# Nanobody variants against a GreA/GreB transcription elongation factor

The starting design is a nanobody (VHH) modelled against a mostly helical surface of a GreA/GreB family transcription elongation factor from Flavobacteriales.

Target: MEKIVFEKNDIRTYVKNVIAEKIDKLKKFIEFTLDASRDIKKTPKYDSMREEMQEEIYQMQKQLGALNDLQRNMSRVLNNTTERVQIGSLVITNKARFYISVSLGEFFFEGDRFYAISPESPMAKKMMGMKSGDAFTLNNIHQEIVEVL

Starting design: EVQLVESGGGLVQPGGSLTLSCAASGFTFGISPAAWYRQAPGKKRELVAGIISSGKTVYMDSVKGRFTISRDNAKNSVYLQMNSLRAEDTAVYYCATPGDPKDSPDPSRRHFLWGQGTLVTVSS

Computed backbone of the complex, before any changes:
Amino acid sequence: MEKIVFEKNDIRTYVKNVIAEKIDKLKKFIEFTLDASRDIKKTPKYDSMREEMQEEIYQMQKQLGALNDLQRNMSRVLNNTTERVQIGSLVITNKARFYISVSLGEFFFEGDRFYAISPESPMAKKMMGMKSGDAFTLNNIHQEIVEVL
Amino acid sequence: EVQLVESGGGLVQPGGSLTLSCAASGFTFGISPAAWYRQAPGKKRELVAGIISSGKTVYMDSVKGRFTISRDNAKNSVYLQMNSLRAEDTAVYYCATPGDPKDSPDPSRRHFLWGQGTLVTVSS
Repeated sequence: MEKIVFEKNDIRTYVKNVIAEKIDKLKKFIEFTLDASRDIKKTPKYDSMREEMQEEIYQMQKQLGALNDLQRNMSRVLNNTTERVQIGSLVITNKARFYISVSLGEFFFEGDRFYAISPESPMAKKMMGMKSGDAFTLNNIHQEIVEVL
Repeated sequence: EVQLVESGGGLVQPGGSLTLSCAASGFTFGISPAAWYRQAPGKKRELVAGIISSGKTVYMDSVKGRFTISRDNAKNSVYLQMNSLRAEDTAVYYCATPGDPKDSPDPSRRHFLWGQGTLVTVSS
């Protein structure tokens, strides 16, 4: 019952839930926009309006594909404790909290700011293989790794 | 409770103006698409105006130039400004936005969250 200690499984579950919520919401946006587009009068006068809505739906479908990829990649992120930065690591620096997982970006968990980043991101590549006590600089920002979990 | 509440309907003379409001409670509109529909007696509910998620607006032919749909996120509301009203605009007006399946009474519109409607009567 350590209120100040975040369990990695809780963070992993939270990230999975955020992705699932984004997927559900985007599916609903797509279906609403599709249904509404069917109510637009089918005449040449409205062809450009219909085309704009179809383009919007297409862009949302591409975003949905990207979210599905994040969801699939999260299923491959393990919960085991790590000592050196790798996929699945929770990296605490003197400036930030990184979760090496998927490119979800900034999220807040239990009131704290975290960054979900993929192992392929510039930040993750810079930290890969490092451990507690190591330091790095990226984009003129110096950080010291306090803990790897 | 998640809901949409329409207001601003009433009796108005031909050529008059009304502003309809749609306030969301229990959730934030944000960039969600939204639409105004209307239903005259004995007719099917029809799309009047919409804001798609990009912010672009669409209008049925008969209201173009007379009606304006807009959004105010600070007030968590969507509006329909209706000008130059005509007798054929008489209807119950409904606001809609994406919602849960349980919030859709129409199977063909299963992902719509609807308000209760507000009556607009255009009569001499």

Numbering runs sequentially along each chain, with no antibody scheme, and residues belong to the binder unless marked as the target's. All structures are computed, and each effect on binding is a judgment of the modelled interface, not a measurement.

P33 in CDR1 and P98 in CDR3 rest on target F29 and F32, with F112 also against the latter. CDR2 meets target E52, M53 and E56. Framework Y37 hydrogen-bonds to target D39, while D100 and R109 form salt bridges with target K28 and D39, respectively. Each trial edits the baseline, the best design so far.

## Trial 1: G99Y and R109N

In CDR3, G99 grazes target K28, while R109 pairs with target D39 close to the like-charged target R38. What do tyrosine at 99 and asparagine at 109 do?

Prediction: The pair is predicted to weaken binding. No reliable pose emerges. Crowding at 99 or loss of the salt bridge could be responsible.

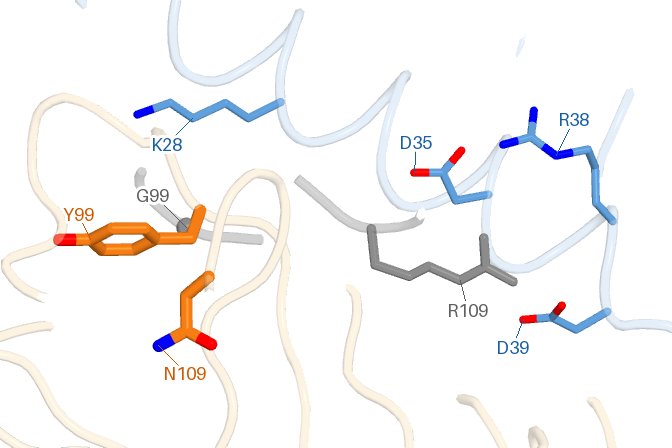
G99Y and R109N overlaid on the earlier pose near target K28, D35, R38 and D39, with old side chains gray, new ones orange and target residues blue. Each close-up shows one of several predicted models, with close polar atoms joined by dashes; the description keeps to bonds found in a majority of the models.

## Trial 2: G99F

What if G99, just in reach of target K28, becomes phenylalanine with no other edit?

Prediction: Predicted binding is weaker. The binder's placement is uncertain, but this part of the loop may lack room for a ring.

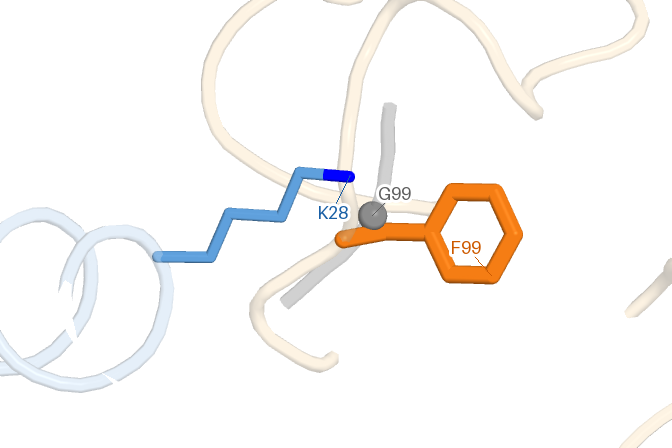
G99F overlaid on the earlier pose, beside target K28.

## Trial 3: P98A

P98 lies against target K28, F29 and F32. How does the smaller alanine fare?

Prediction: Alanine is predicted to impair binding. Its contacts cannot be assigned with confidence. Proline probably both fits the aromatic patch and holds CDR3 in shape.

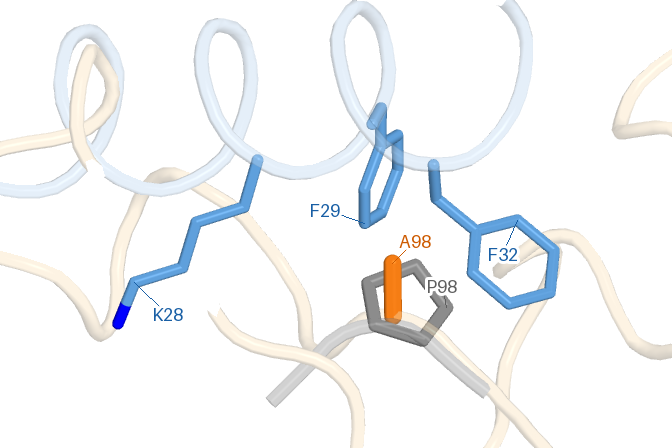
P98A overlaid on the earlier pose, with target K28, F29 and F32.

## Trial 4: S53K, S54N and P98I

S53 and S54 in CDR2 hydrogen-bond to target E56, and P98 contacts target K28, F29 and F32. What follows from lysine, asparagine and isoleucine, respectively?

Prediction: Together they are predicted to weaken binding. There is no dependable pose. Lysine could attract the glutamate, but disturbing the hydrogen bonds or the proline's fit may cost more.

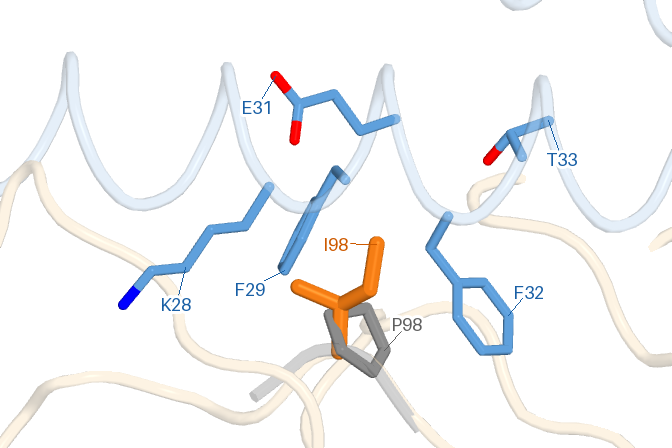
P98I overlaid on the earlier pose, near target K28, F29 and F32.

## Trial 5: Y59I and H111D

Y59 in CDR2 brushes target M49, while H111 in CDR3 touches and hydrogen-bonds to target E31. How do isoleucine at 59 and aspartate at 111 compare?

Prediction: This variant has weaker predicted binding and cannot be placed reliably. Aspartate may trade a useful contact for repulsion from the glutamate, though neither edit is tested alone.

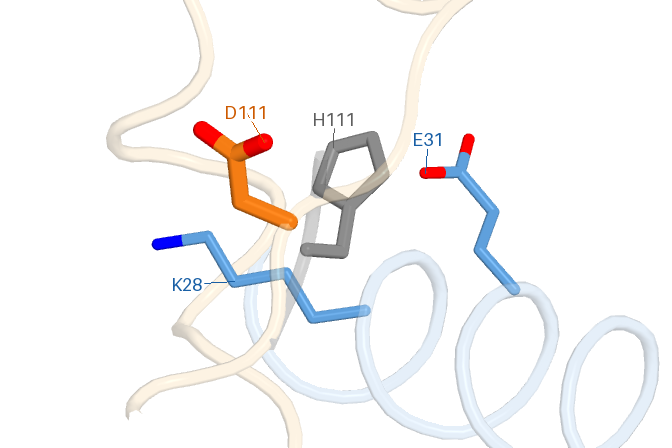
H111D overlaid on the earlier pose, with target K28 and E31.

## Trial 6: R110Y

R110 in CDR3 has no consistent partner on the target. What happens when it becomes tyrosine?

Prediction: The edit is predicted to impair binding, and the pose becomes uncertain. Contacts do not explain this, though an effect on loop shape is possible.

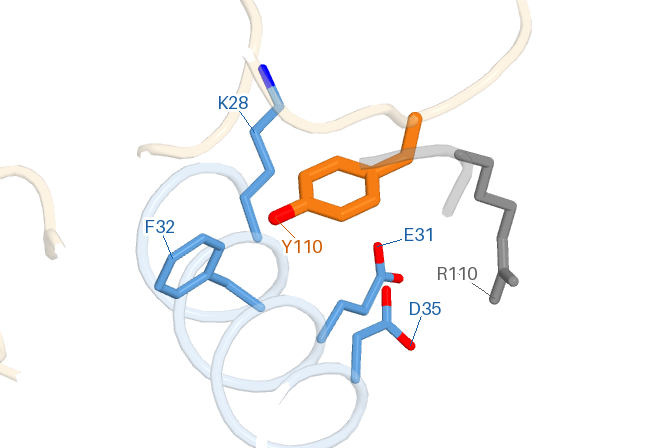
R110Y with target K28, E31, F32 and D35.

## Trial 7: A96L

A96, at the base of CDR3, lightly touches target F32. What does the larger leucine do?

Prediction: With leucine, predicted binding is weaker. No trustworthy pose results. The space beside the ring may admit only a small side chain.

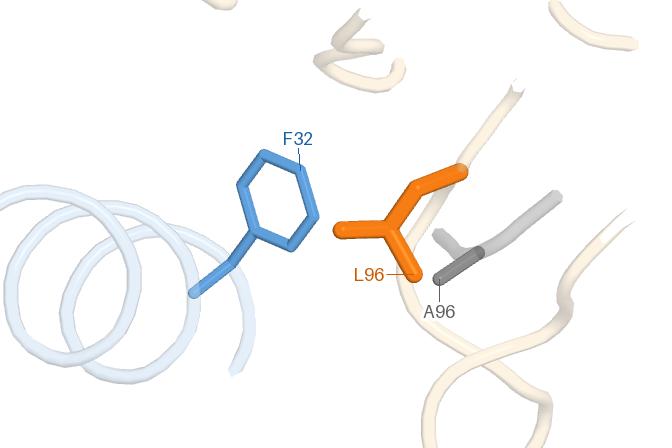
A96L beside target F32.

## Trial 8: V58I

V58 in CDR2 rests against target M53. How does isoleucine, one carbon larger, fare?

Prediction: It is predicted to improve binding, and V58I joins the baseline. I58 reaches both target M49 and M53, probably covering more of their nonpolar surface while keeping valine's branched shape.

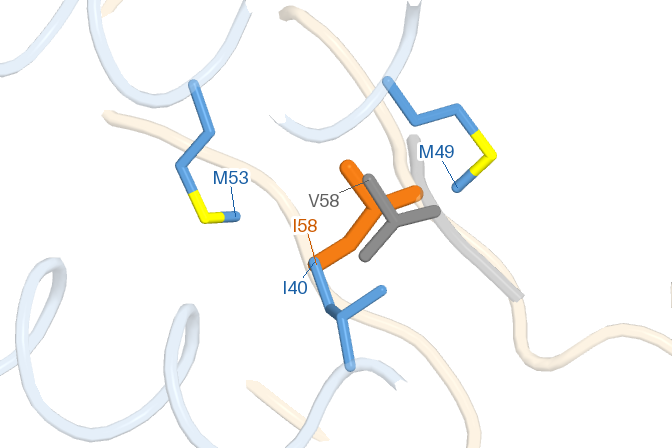
V58I with target I40, M49 and M53.

## Trial 9: I52Y, I58M and P98Q

In this baseline, I52 in CDR2 meets target E56, I58 spans target M49 and M53, and P98 contacts target K28, F29 and F32. What do tyrosine, methionine and glutamine do in their places?

Prediction: Predicted binding is far weaker, with no reliable pose. Bulk at 52, flexibility at 58 and loss of the proline ring could each contribute.

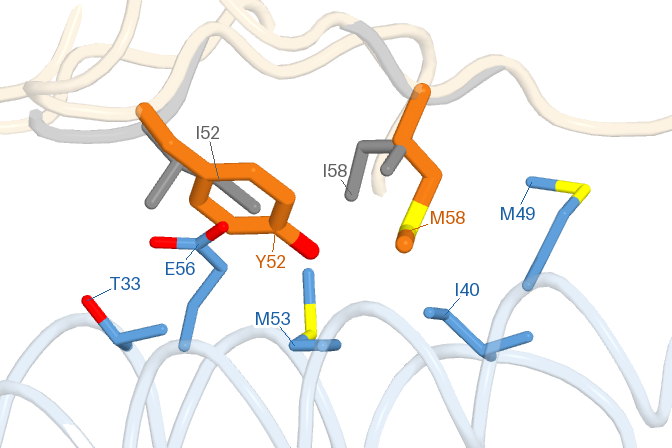
I52Y and I58M overlaid on the earlier pose, near target M49, M53 and E56.

## Trial 10: I52L and G99A

I52 lies against target E56, and G99 skims target K28. What comes of leucine at 52 and alanine at 99?

Prediction: The pair is predicted to strengthen binding, and both edits are carried forward. L52 still meets target E56, while A99 has no consistent contact. Framework L47 gains target I40 and M49, although D61 loses its salt bridge to target K45 and its packing against target Y46, and D100 nears the like-charged target D24. The binder may settle a little differently, but neither edit can be credited alone.

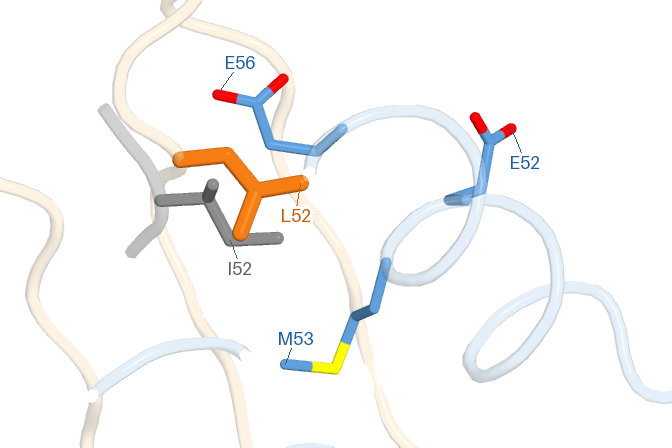
I52L with target E52, M53 and E56.

## Trial 11: I31D, S32N and H111G

I31 and S32 in CDR1 both touch target F29, and H111 leans on target E31. How do aspartate, asparagine and glycine compare?

Prediction: They are predicted to impair binding greatly. D31 forms a salt bridge with target K25, N32 keeps target F29 and L47 gains target A36, but G111 has no lasting contact. K56 loses its salt bridge to target E52, and A96 and D100 lose packing against target F32 and K28, respectively. These scattered losses probably outweigh the new charge pair.

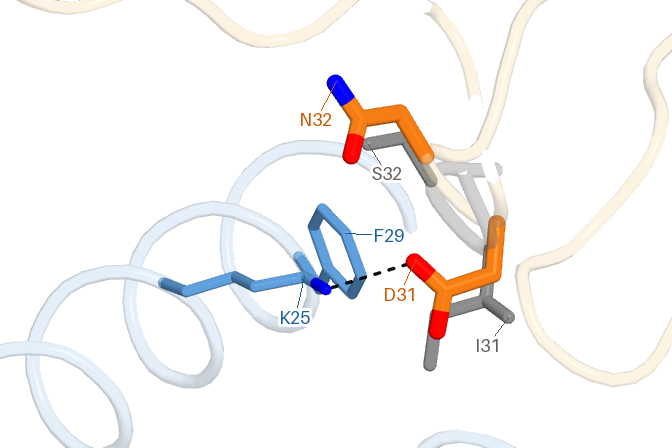
I31D and S32N with target K25 and F29.

## Trial 12: P33T, S54R and P98V

P33 and P98 share target F29 and F32, while S54 hydrogen-bonds to target E56. What happens with threonine at 33, arginine at 54 and valine at 98?

Prediction: Predicted binding is much weaker. The new contacts are uncertain. Removing both prolines may loosen the loops over the aromatic patch, and arginine may not reproduce serine's short-range bonds.

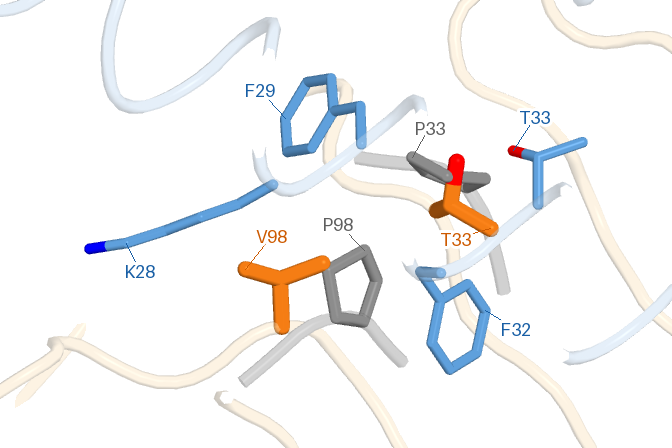
P33T and P98V with target K28, F29, F32 and T33.

## Trial 13: D100W

D100 in CDR3 lies against target K28 and forms a salt bridge with it, but also sits near the like-charged target D24. What does neutral, bulky tryptophan do?

Prediction: This single edit is predicted to weaken binding sharply. W100 only grazes target K28, and the bridge from K56 to target E52 also disappears. Pairing with the target's lysine appears to matter more than relieving the nearby repulsion.

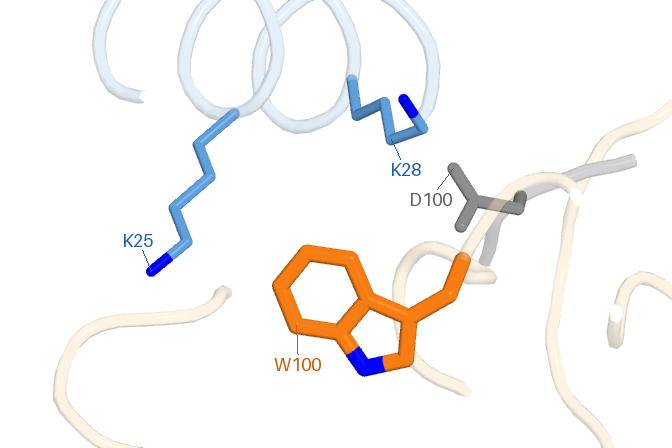
D100W with target K25 and K28.

## Trial 14: S32R, P33G and P98F

S32, P33 and P98 all contact target F29, and both prolines also meet target F32. How do arginine, glycine and phenylalanine fare there?

Prediction: The combination is predicted to impair binding severely, leaving no dependable pose. Phenylalanine could in principle stack with the target's rings, but probably cannot replace the compact, rigid prolines. Arginine's part is unresolved.

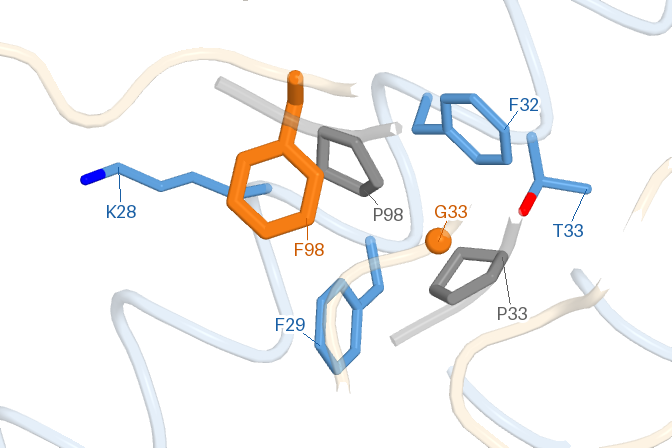
P33G and P98F with target K28, F29, F32 and T33.

## Trial 15: S53Y, Y59I and F112Y

S53 makes a backbone hydrogen bond to target E56, Y59 brushes target M49, and F112 in CDR3 rests on target F32, D35 and A36. What follows from tyrosines at 53 and 112 and isoleucine at 59?

Prediction: Predicted binding is stronger, and all three edits enter the baseline. Y53 keeps the backbone bond, lies against target L26, F29 and M60, and hydrogen-bonds to target Q63. Y112 retains target F32 and D35 and hydrogen-bonds to the backbone of target A36. I59 still only brushes target M49.

Elsewhere, L52 gains target M53 and D61 engages target Y46, while I31 leaves target F29 and L47 leaves target I40 and M49. The tyrosines plausibly help by combining ring packing with hydrogen bonding, though no edit is isolated.

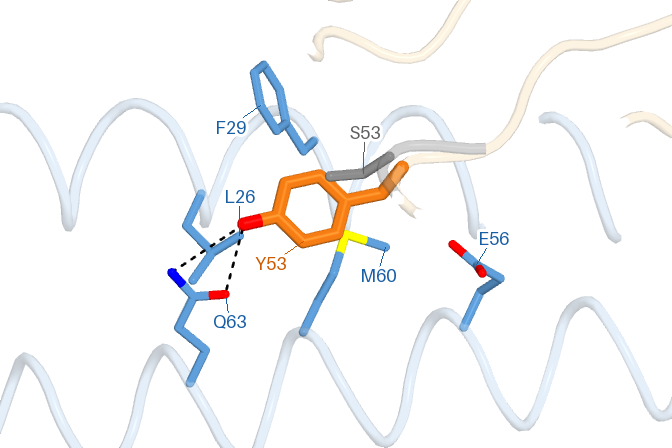
S53Y with target L26, F29, E56, M60 and Q63.

## The design with I52L, S53Y, V58I, Y59I, G99A and F112Y

The variant from trial 15 ranks best overall. Its predicted binding is far stronger than the starting design's, and its interface is modelled with moderate confidence.

Final design: EVQLVESGGGLVQPGGSLTLSCAASGFTFGISPAAWYRQAPGKKRELVAGILYSGKTIIMDSVKGRFTISRDNAKNSVYLQMNSLRAEDTAVYYCATPADPKDSPDPSRRHYLWGQGTLVTVSS

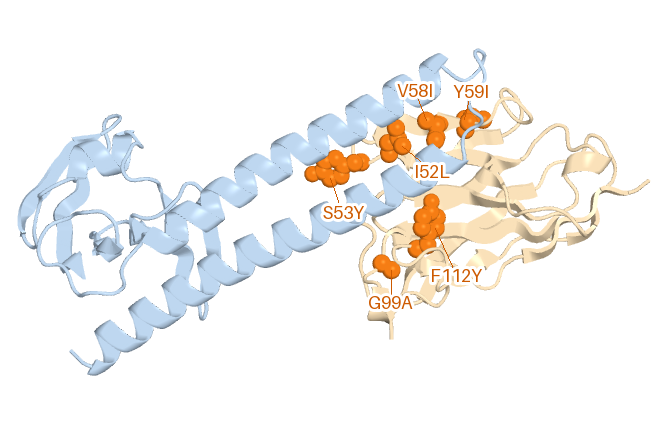
The whole final complex, with the target pale blue, the binder pale orange and side chains that differ from the start as orange spheres.

## What this target wants from a binder

The predictions favor prolines at 33 and 98 against target F29 and F32. Every variant lacking P98 ranks lower, although P33 is never edited without it. In CDR2 they favor isoleucine at 58 across target M49 and M53. Leucine at 52 and tyrosines at 53 and 112 also appear suitable, with support only from combined edits.

Around this core, the predictions favor complementary polar partners, most clearly D100 for target K28. The best design also keeps S54 at target E56, Y37 and R109 at target D39, and H111 at target E31. They disfavor bulky side chains at 96, 99 and 100, and tyrosine in place of R110, so a position with little target contact is not necessarily free to change.